# A minibinder against a Homburgvirus P-loop hydrolase

Target sequence: MKYPSIAIIGKSRTGKSTIAEFIASYTGNHHMGFGKAMKDEFHRTFPDIPRTPKPREEYIKYGQAMREIDEDVWVKKLSAQMPVGSVGVVIDDVRQENELDFCIRGGMLIIQVVCDDDIALKRAEHLGEDLEINNELDVVFDGKDIPIDAVITNNGRSYTEVYDQILDLLESWKKDEFPRDK

Starting binder sequence: MTEDERRIREIAAELVEKYAPGFDNTQVQYRFARELRRRLIARGLFSAEIPAIVMEVMQEYAAALR

Co-folded model of the target and the binder:
Amino acid sequence: MKYPSIAIIGKSRTGKSTIAEFIASYTGNHHMGFGKAMKDEFHRTFPDIPRTPKPREEYIKYGQAMREIDEDVWVKKLSAQMPVGSVGVVIDDVRQENELDFCIRGGMLIIQVVCDDDIALKRAEHLGEDLEINNELDVVFDGKDIPIDAVITNNGRSYTEVYDQILDLLESWKKDEFPRDK
Amino acid sequence: MTEDERRIREIAAELVEKYAPGFDNTQVQYRFARELRRRLIARGLFSAEIPAIVMEVMQEYAAALR
């Protein structure tokens, strides 16, 4: 059974990448991303800069500078990488309005991942990250009327809690989109 | 171009025309996308390239409007 492409949205540290990896493994969809497309292009342009340690500041500067030339550059790069005649994709790094619009207009299943703010703060503190900076990067979608197909709650209690929500979503989607006829 | 890609393009182009009034409005575009998904699923048309195809169709539509 094939599944549609899936876009996962939500604030940083809600576990989107882990959920994306599970969905990709379960559905057979390819795990892709706008950020991965940018990083691949960055290292093609600057082949002497190593990927490890991660050149975070350089990625931010490069990604933004290219968007200042063409605001759709990373949408176009990802679009050019889409596999032909195969299973769908899972995208978990939607951070720009045009990236979200691309996913929605492309008919992707839109999944929002949430967790309690206290838990998100504790995750950022544990990892030594600045939660305020991460939230600023994620805020672009607030106040927009987004056609979200499902909300997944990840409060870190167990993998079973999260994975059961995903499996229920995928089964419910099939019943709603492919009703049985007699 | 594959036969499935041709069919996806035809359905998308038809729906862009149907939603043409107010298509600059984001909410109109989102309604278009939901209807497109429903029509493609009903025809068993699943492809990772659908978003790329739709982007091309919308660009062609914008160019035709000038």

The target was a P-loop containing nucleoside triphosphate hydrolase from Homburgvirus, or possibly one domain of it. In the starting complex, helix 2 of the binder lay along a target loop carrying Asp145, Pro147 and Asp149, and reached toward the target's Trp173. Helix 3 covered the target helix bearing Phe102, Arg105 and Gly106. The loop connecting these binder helices met the target's N-terminus and its loop from Pro83 to Gly88.

All structures and changes in binding described here were computed; none was measured. Each mutant carried one mutation and was compared with the template, meaning the best design up to that point.

## The connecting loop and helix 2

A48S: predicted binding deteriorated relative to the template. Ala48, in the binder's connecting loop, had nestled against the target's Pro83 and Gly88. The serine mutant could not be placed reliably, so its contacts were unknown. A hydroxyl may have been costly in a snug site, since burying one without a partner sacrifices its hydrogen bonds to water.

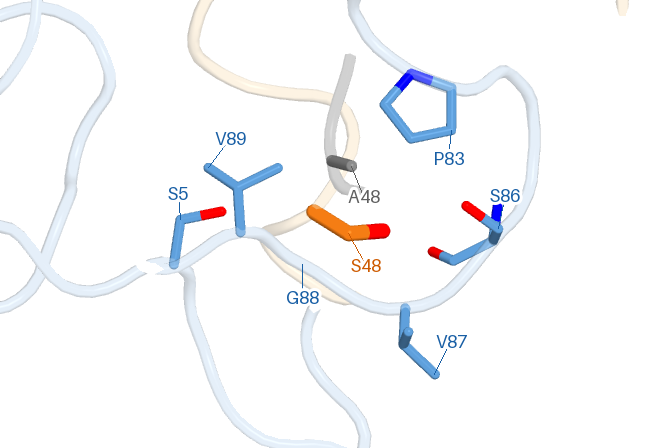
A48S laid onto the template's pose, with the old side chain gray, the new one orange and target residues, including Pro83, Val87 and Gly88, blue. Only one of the repeated predictions is pictured each time, with dashes for its possible hydrogen bonds; the text goes by what most predictions agree on, which may be fewer bonds.

For the Q27H mutant, the computed verdict was a greatly impaired binder. Gln27 on helix 2 had rested against the target's Asp145 and hydrogen-bonded to its backbone. With histidine, no dependable pose emerged. Its rigid ring perhaps could not reproduce the reach of the flexible amide.

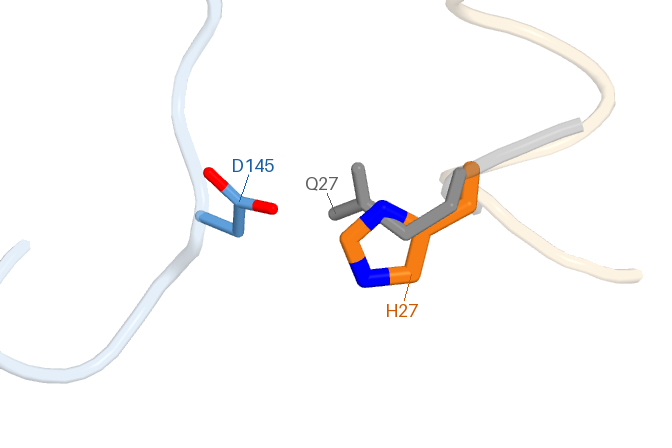
Q27H laid onto the template's pose, beside target Asp145.

The F46R mutant was predicted to bind far less strongly. Phe46 in the connecting loop had sat among the target's Lys2, Tyr3, Trp173 and Phe178, whereas the mutant's position on the target was uncertain. A positive charge brought close to Lys2 was a plausible cause.

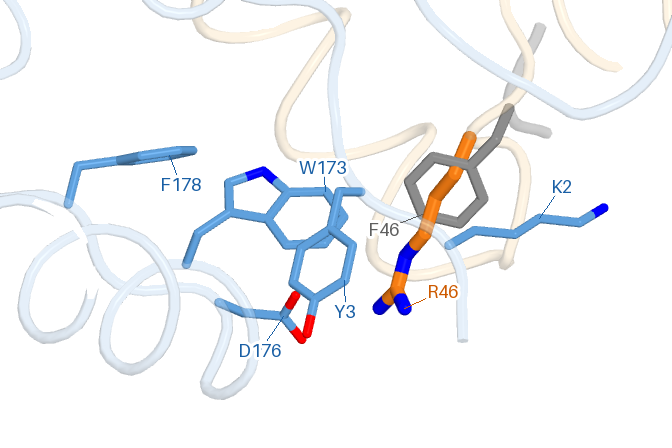
F46R among target Lys2, Tyr3, Trp173, Asp176 and Phe178.

R34M: modelled binding fell sharply against the template. Arg34 on helix 2 had formed a salt bridge with the target's Asp149, while touching Pro147 and hydrogen-bonding to its backbone. Methionine is also long but offers neither charge nor a hydrogen-bond donor, which may explain why no convincing pose was found. The starting design remained the template.

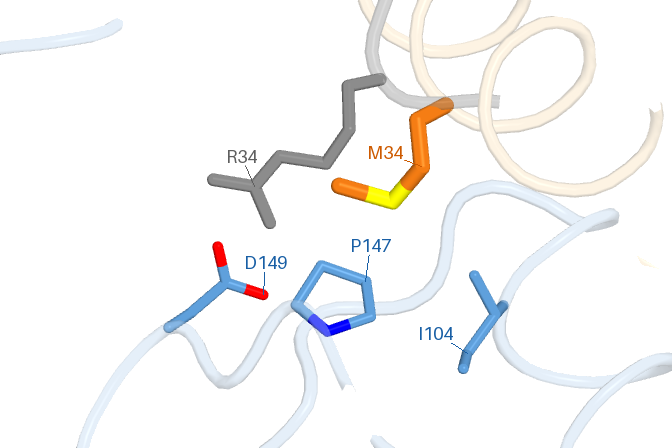
R34M laid onto the template's pose, near target Ile104, Pro147 and Asp149.

## The start of helix 3

For E49A, the prediction was a greatly improved binder. The binder's Glu49 had leaned on the target's Val84, while alanine only grazed Met82 and Pro83. Elsewhere, binder Phe23 and Phe32 gained contact with target Arg105, and binder Ile50 with Gly106. The binder's Gln27 lost its hydrogen bond to Asp145, and its Tyr30 let go of Asp101 and Ile104. Removing a carboxylate from beside a hydrophobic stretch may have let the binder settle differently. E49A was carried forward.

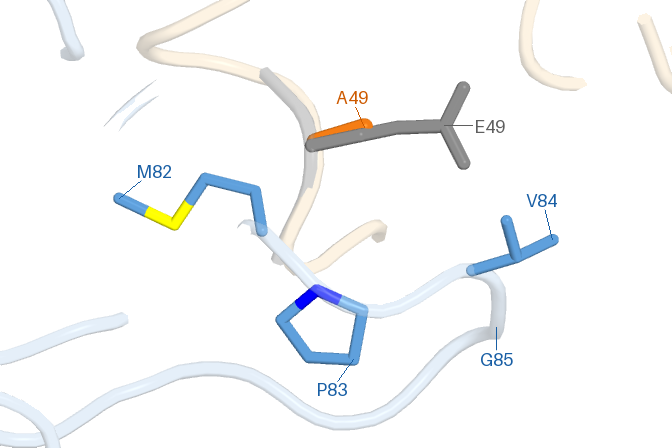
E49A beside target Met82, Pro83, Val84 and Gly85.

The A52S mutant was expected to bind about as strongly as the new template. Ala52 on helix 3 had touched the target's Ser79, and serine hydrogen-bonded to it, while binder Phe46 gained contact with target Pro4. The new bond probably just repaid the cost of taking the hydroxyls out of water. Alanine was kept.

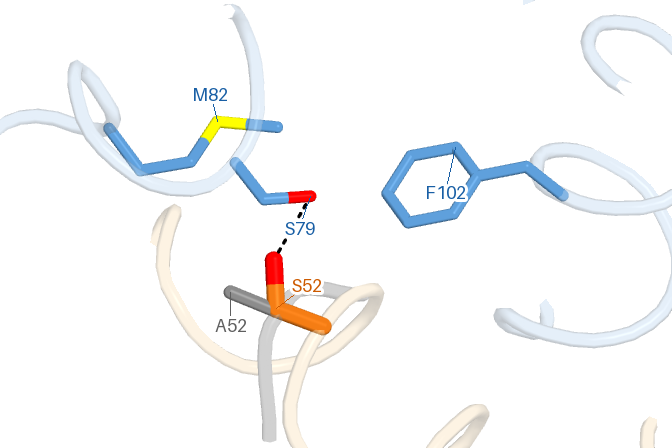
A52S with target Ser79, Met82 and Phe102.

## The contact faces of helices 2 and 3

Y30I: computed binding weakened relative to the template. Tyr30 on helix 2 had lain against the target's Pro147, and isoleucine did too, so the contacts did not explain the loss. In general, a flat aromatic ring stacks on proline better than a branched side chain does.

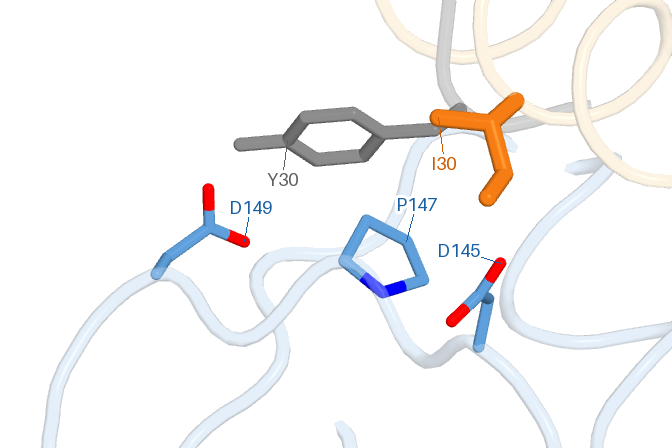
Y30I near target Asp145, Pro147 and Asp149.

For the I41R mutant, the modelled verdict was an improved binder. Ile41 on helix 2 had contacted the target's Trp173, Glu177 and Phe178. Arginine lay along Trp173 and Lys174 and hydrogen-bonded to the backbone of both. Carbonyls near the end of a helix often lack partners, which could explain why a long, positive donor suited this spot. The binder's Thr26 also engaged target Asp145 and Ile146, while its Gln29 lost a hydrogen bond to Arg105. I41R joined E49A in the template.

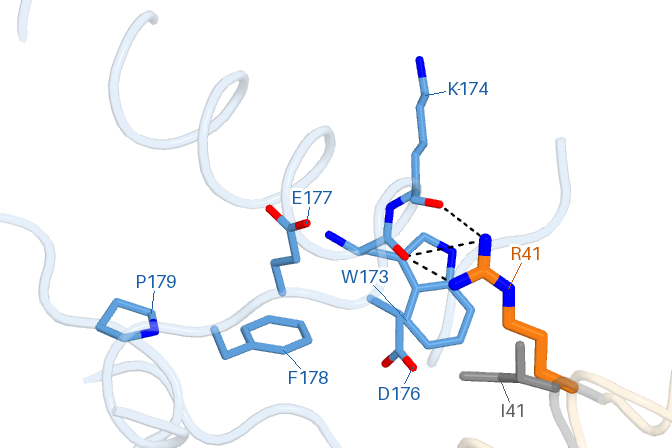
I41R with target residues including Trp173, Lys174, Glu177 and Phe178.

The P51L mutant was predicted to bind much less strongly. Pro51 on helix 3 had fitted against the target's Phe102, Gly106 and Met108. Leucine reached these and Met82 as well, but the whole binder shifted. Its Gln29 and Tyr30 recovered earlier contacts, while its Phe23 left Arg105 and its Thr26 left Asp145. The larger side chain apparently did not fit without displacing the rest of the interface, and proline stayed.

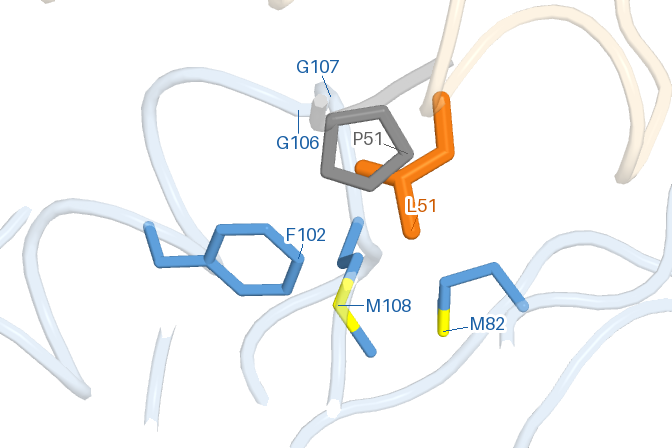
P51L against target Met82, Phe102, Gly106, Gly107 and Met108.

## Around target Arg105 and Pro147

F23L: predicted binding improved over the template. Phe23, in the binder loop before helix 2, had rested on the target's Arg105, which leucine merely brushed. The gains lay elsewhere: binder Gln29 met target Ile104, binder Met58 met Arg105, and the backbone of binder Phe46 hydrogen-bonded to Ser86. A smaller residue at this edge may have let other parts seat better. The template now carried F23L, I41R and E49A.

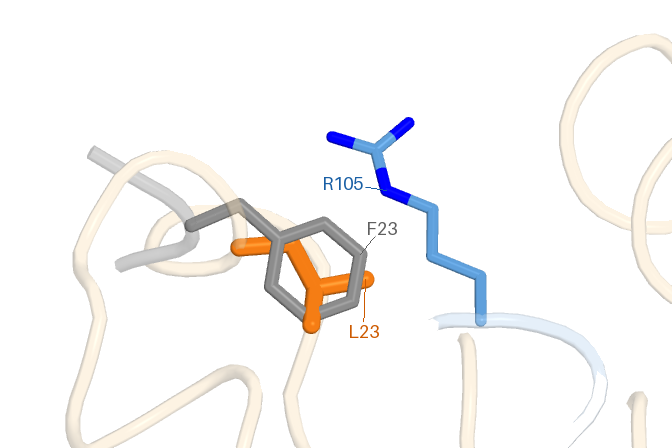
F23L beside target Arg105.

For Y30H, the computed result was an impaired binder. In this template, the binder's Tyr30 touched the target's Pro147 and Arg180 and hydrogen-bonded to Asp181. Histidine retained only Pro147. Binder Arg34 also lost its bonds to target Asp176, and new contacts in and near the connecting loop did not compensate. Like isoleucine, histidine may have been too small to stand in for tyrosine.

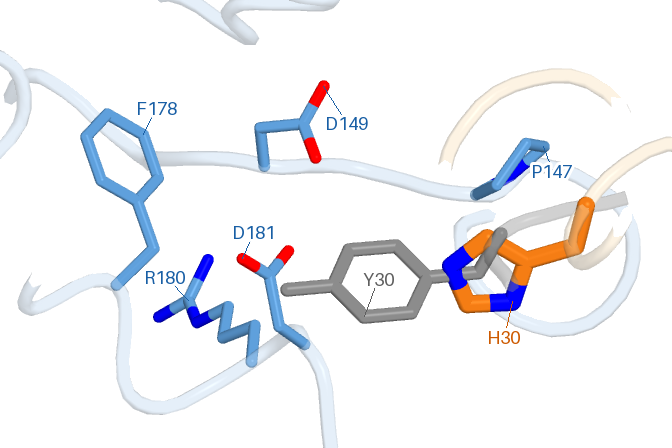
Y30H with target Pro147, Asp149, Phe178, Arg180 and Asp181.

## The connecting loop and the target's N-terminus

The F46V mutant was expected to bind about as well as the template. The binder's Phe46 had contacted the target's Lys2, Tyr3 and Trp173, with its backbone bonded to Ser86. Valine touched Lys2 and Val87 instead. New hydrogen bonds, from the binder's Gly44 backbone to Lys2 and from its Gln29 to Arg105, may have offset the missing ring and the looser hold of binder Thr26. The mutation was not adopted.

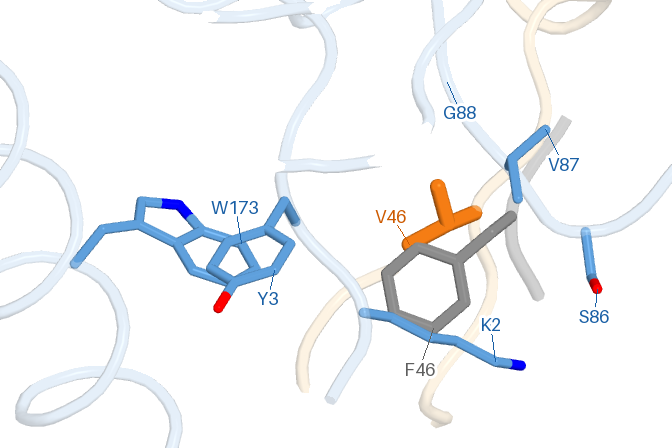
F46V among target residues including Lys2, Tyr3, Val87 and Trp173.

F46Q: modelled binding held steady against the template. Glutamine gave up the target's Trp173 but lay against Lys2, Ser86, Val87 and Gly88 and hydrogen-bonded to the Tyr3 backbone. Phenylalanine was retained, although its ring now seemed dispensable. Tolerance of both valine and glutamine suggested that arginine's charge or length had been the problem, with the caveat that it was tested on an earlier template.

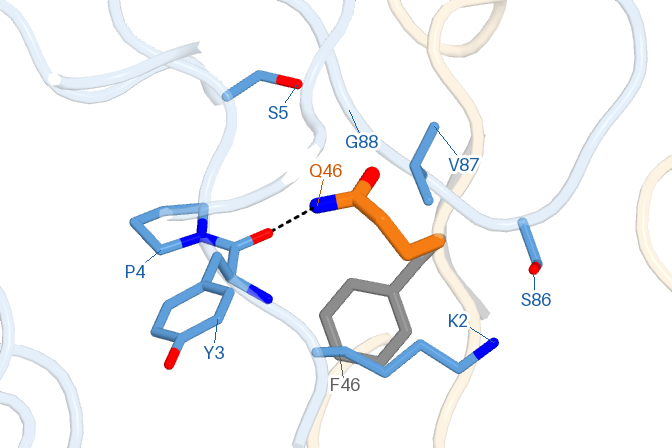
F46Q with target residues including Lys2, Tyr3, Ser86, Val87 and Gly88.

For the S47T mutant, the prediction was a poorer binder. Serine and threonine alike made only glancing contact with the target's Gly85 and Val87. However, the neighbouring binder residue, Phe46, lost its contact with Tyr3 and its backbone bond to Ser86. Threonine's branch close to the backbone may have altered the shape of the connecting loop.

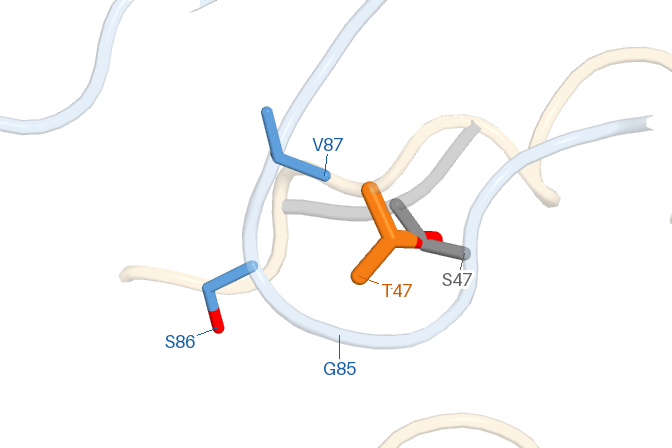
S47T beside target Gly85, Ser86 and Val87.

## Target Arg105 and the acidic C-terminal tail

The M58Q mutant was computed to bind roughly as strongly as the template. Met58 on helix 3 had lain against the target's Arg105, which glutamine scarcely reached. Binder residues 48, 49 and 51 gained contacts along the target loop from Met82 to Gly88, while binder Tyr30 and Arg34 lost bonds to the target's tail. These changes seemed to cancel, and methionine stayed.

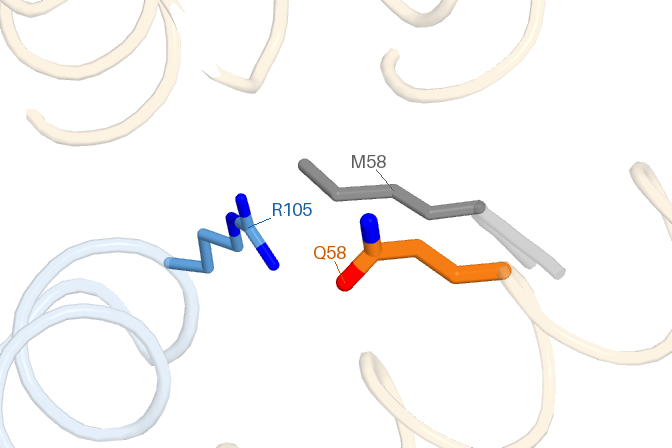
M58Q beside target Arg105.

R34N: predicted binding declined relative to the template. By now the binder's Arg34 formed salt bridges with the target's Asp176 and Asp181, hydrogen-bonded to the Asp176 backbone and rested on Phe178. The short, neutral asparagine only skimmed Arg180. Together with R34M, this suggested that the position needed a positive charge with long reach, even though its acidic partners differed between templates.

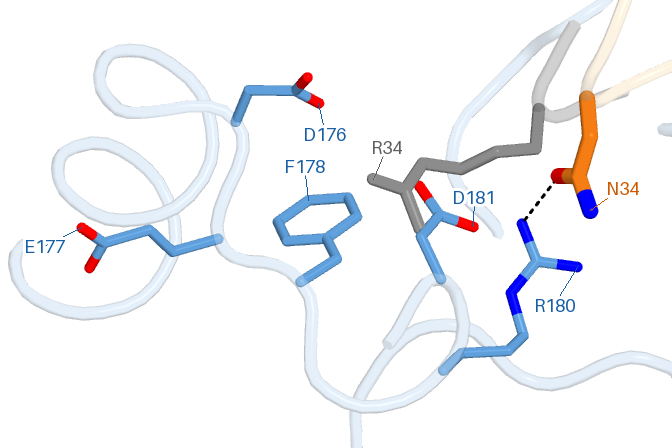
R34N with target Asp176, Glu177, Phe178, Arg180 and Asp181.

For R38V, the modelled verdict was a weaker binder. Arg38 on helix 2 had only just reached the target's Asp176, and valine made no lasting contact with the target. Binder Arg34 also lost its hydrogen bond to the Asp176 backbone. Arginine may have helped through longer-range attraction to the acidic tail, or by favoring a helix more than valine does.

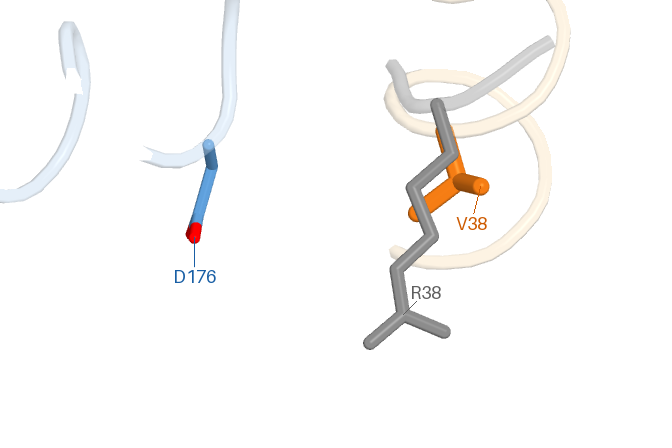
R38V near target Asp176.

## The interface as a whole

The best design overall combined F23L, I41R and E49A. It was predicted to bind far better than the starting design, and its interface was modelled with confidence.

Final binder sequence: MTEDERRIREIAAELVEKYAPGLDNTQVQYRFARELRRRLRARGLFSAAIPAIVMEVMQEYAAALR

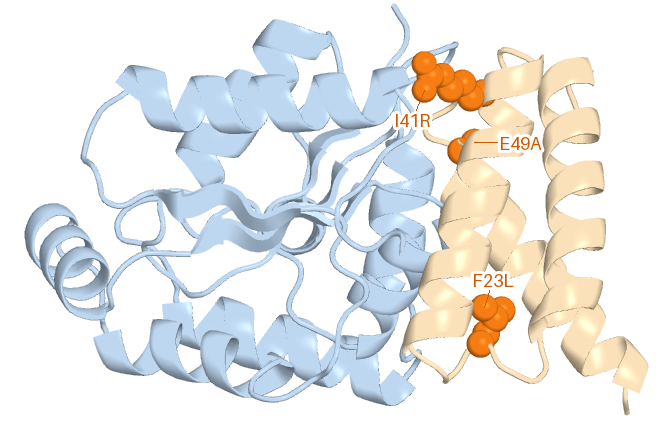
The final complex, with the target pale blue, the binder pale orange and the side chains that differ from the start shown as orange spheres.

The predictions favored an arginine-rich face on binder helix 2. Arg34 paired with the target's acidic tail, Arg41 bonded to the backbone of Trp173 and Lys174, and Arg38 was preferred to valine despite little direct contact. Binder Arg37 formed a salt bridge with Asp149 and binder Thr26 held the Asp145 backbone, though neither was varied. At position 30, tyrosine against the target's Pro147 did better than isoleucine or histidine.

Elsewhere on the binder, the predictions favored compact side chains: serine at 47, alanine at 48 and 49, and proline at 51 against the target's Phe102, Gly106 and Met108. Leucine was preferred to phenylalanine at 23, while positions 46, 52 and 58 tolerated the neutral replacements tried. The changes to avoid, by these predictions, were chiefly loss of the arginine at 34, arginine at 46, histidine at 27, glutamate at 49 and a bulkier residue such as leucine at 51.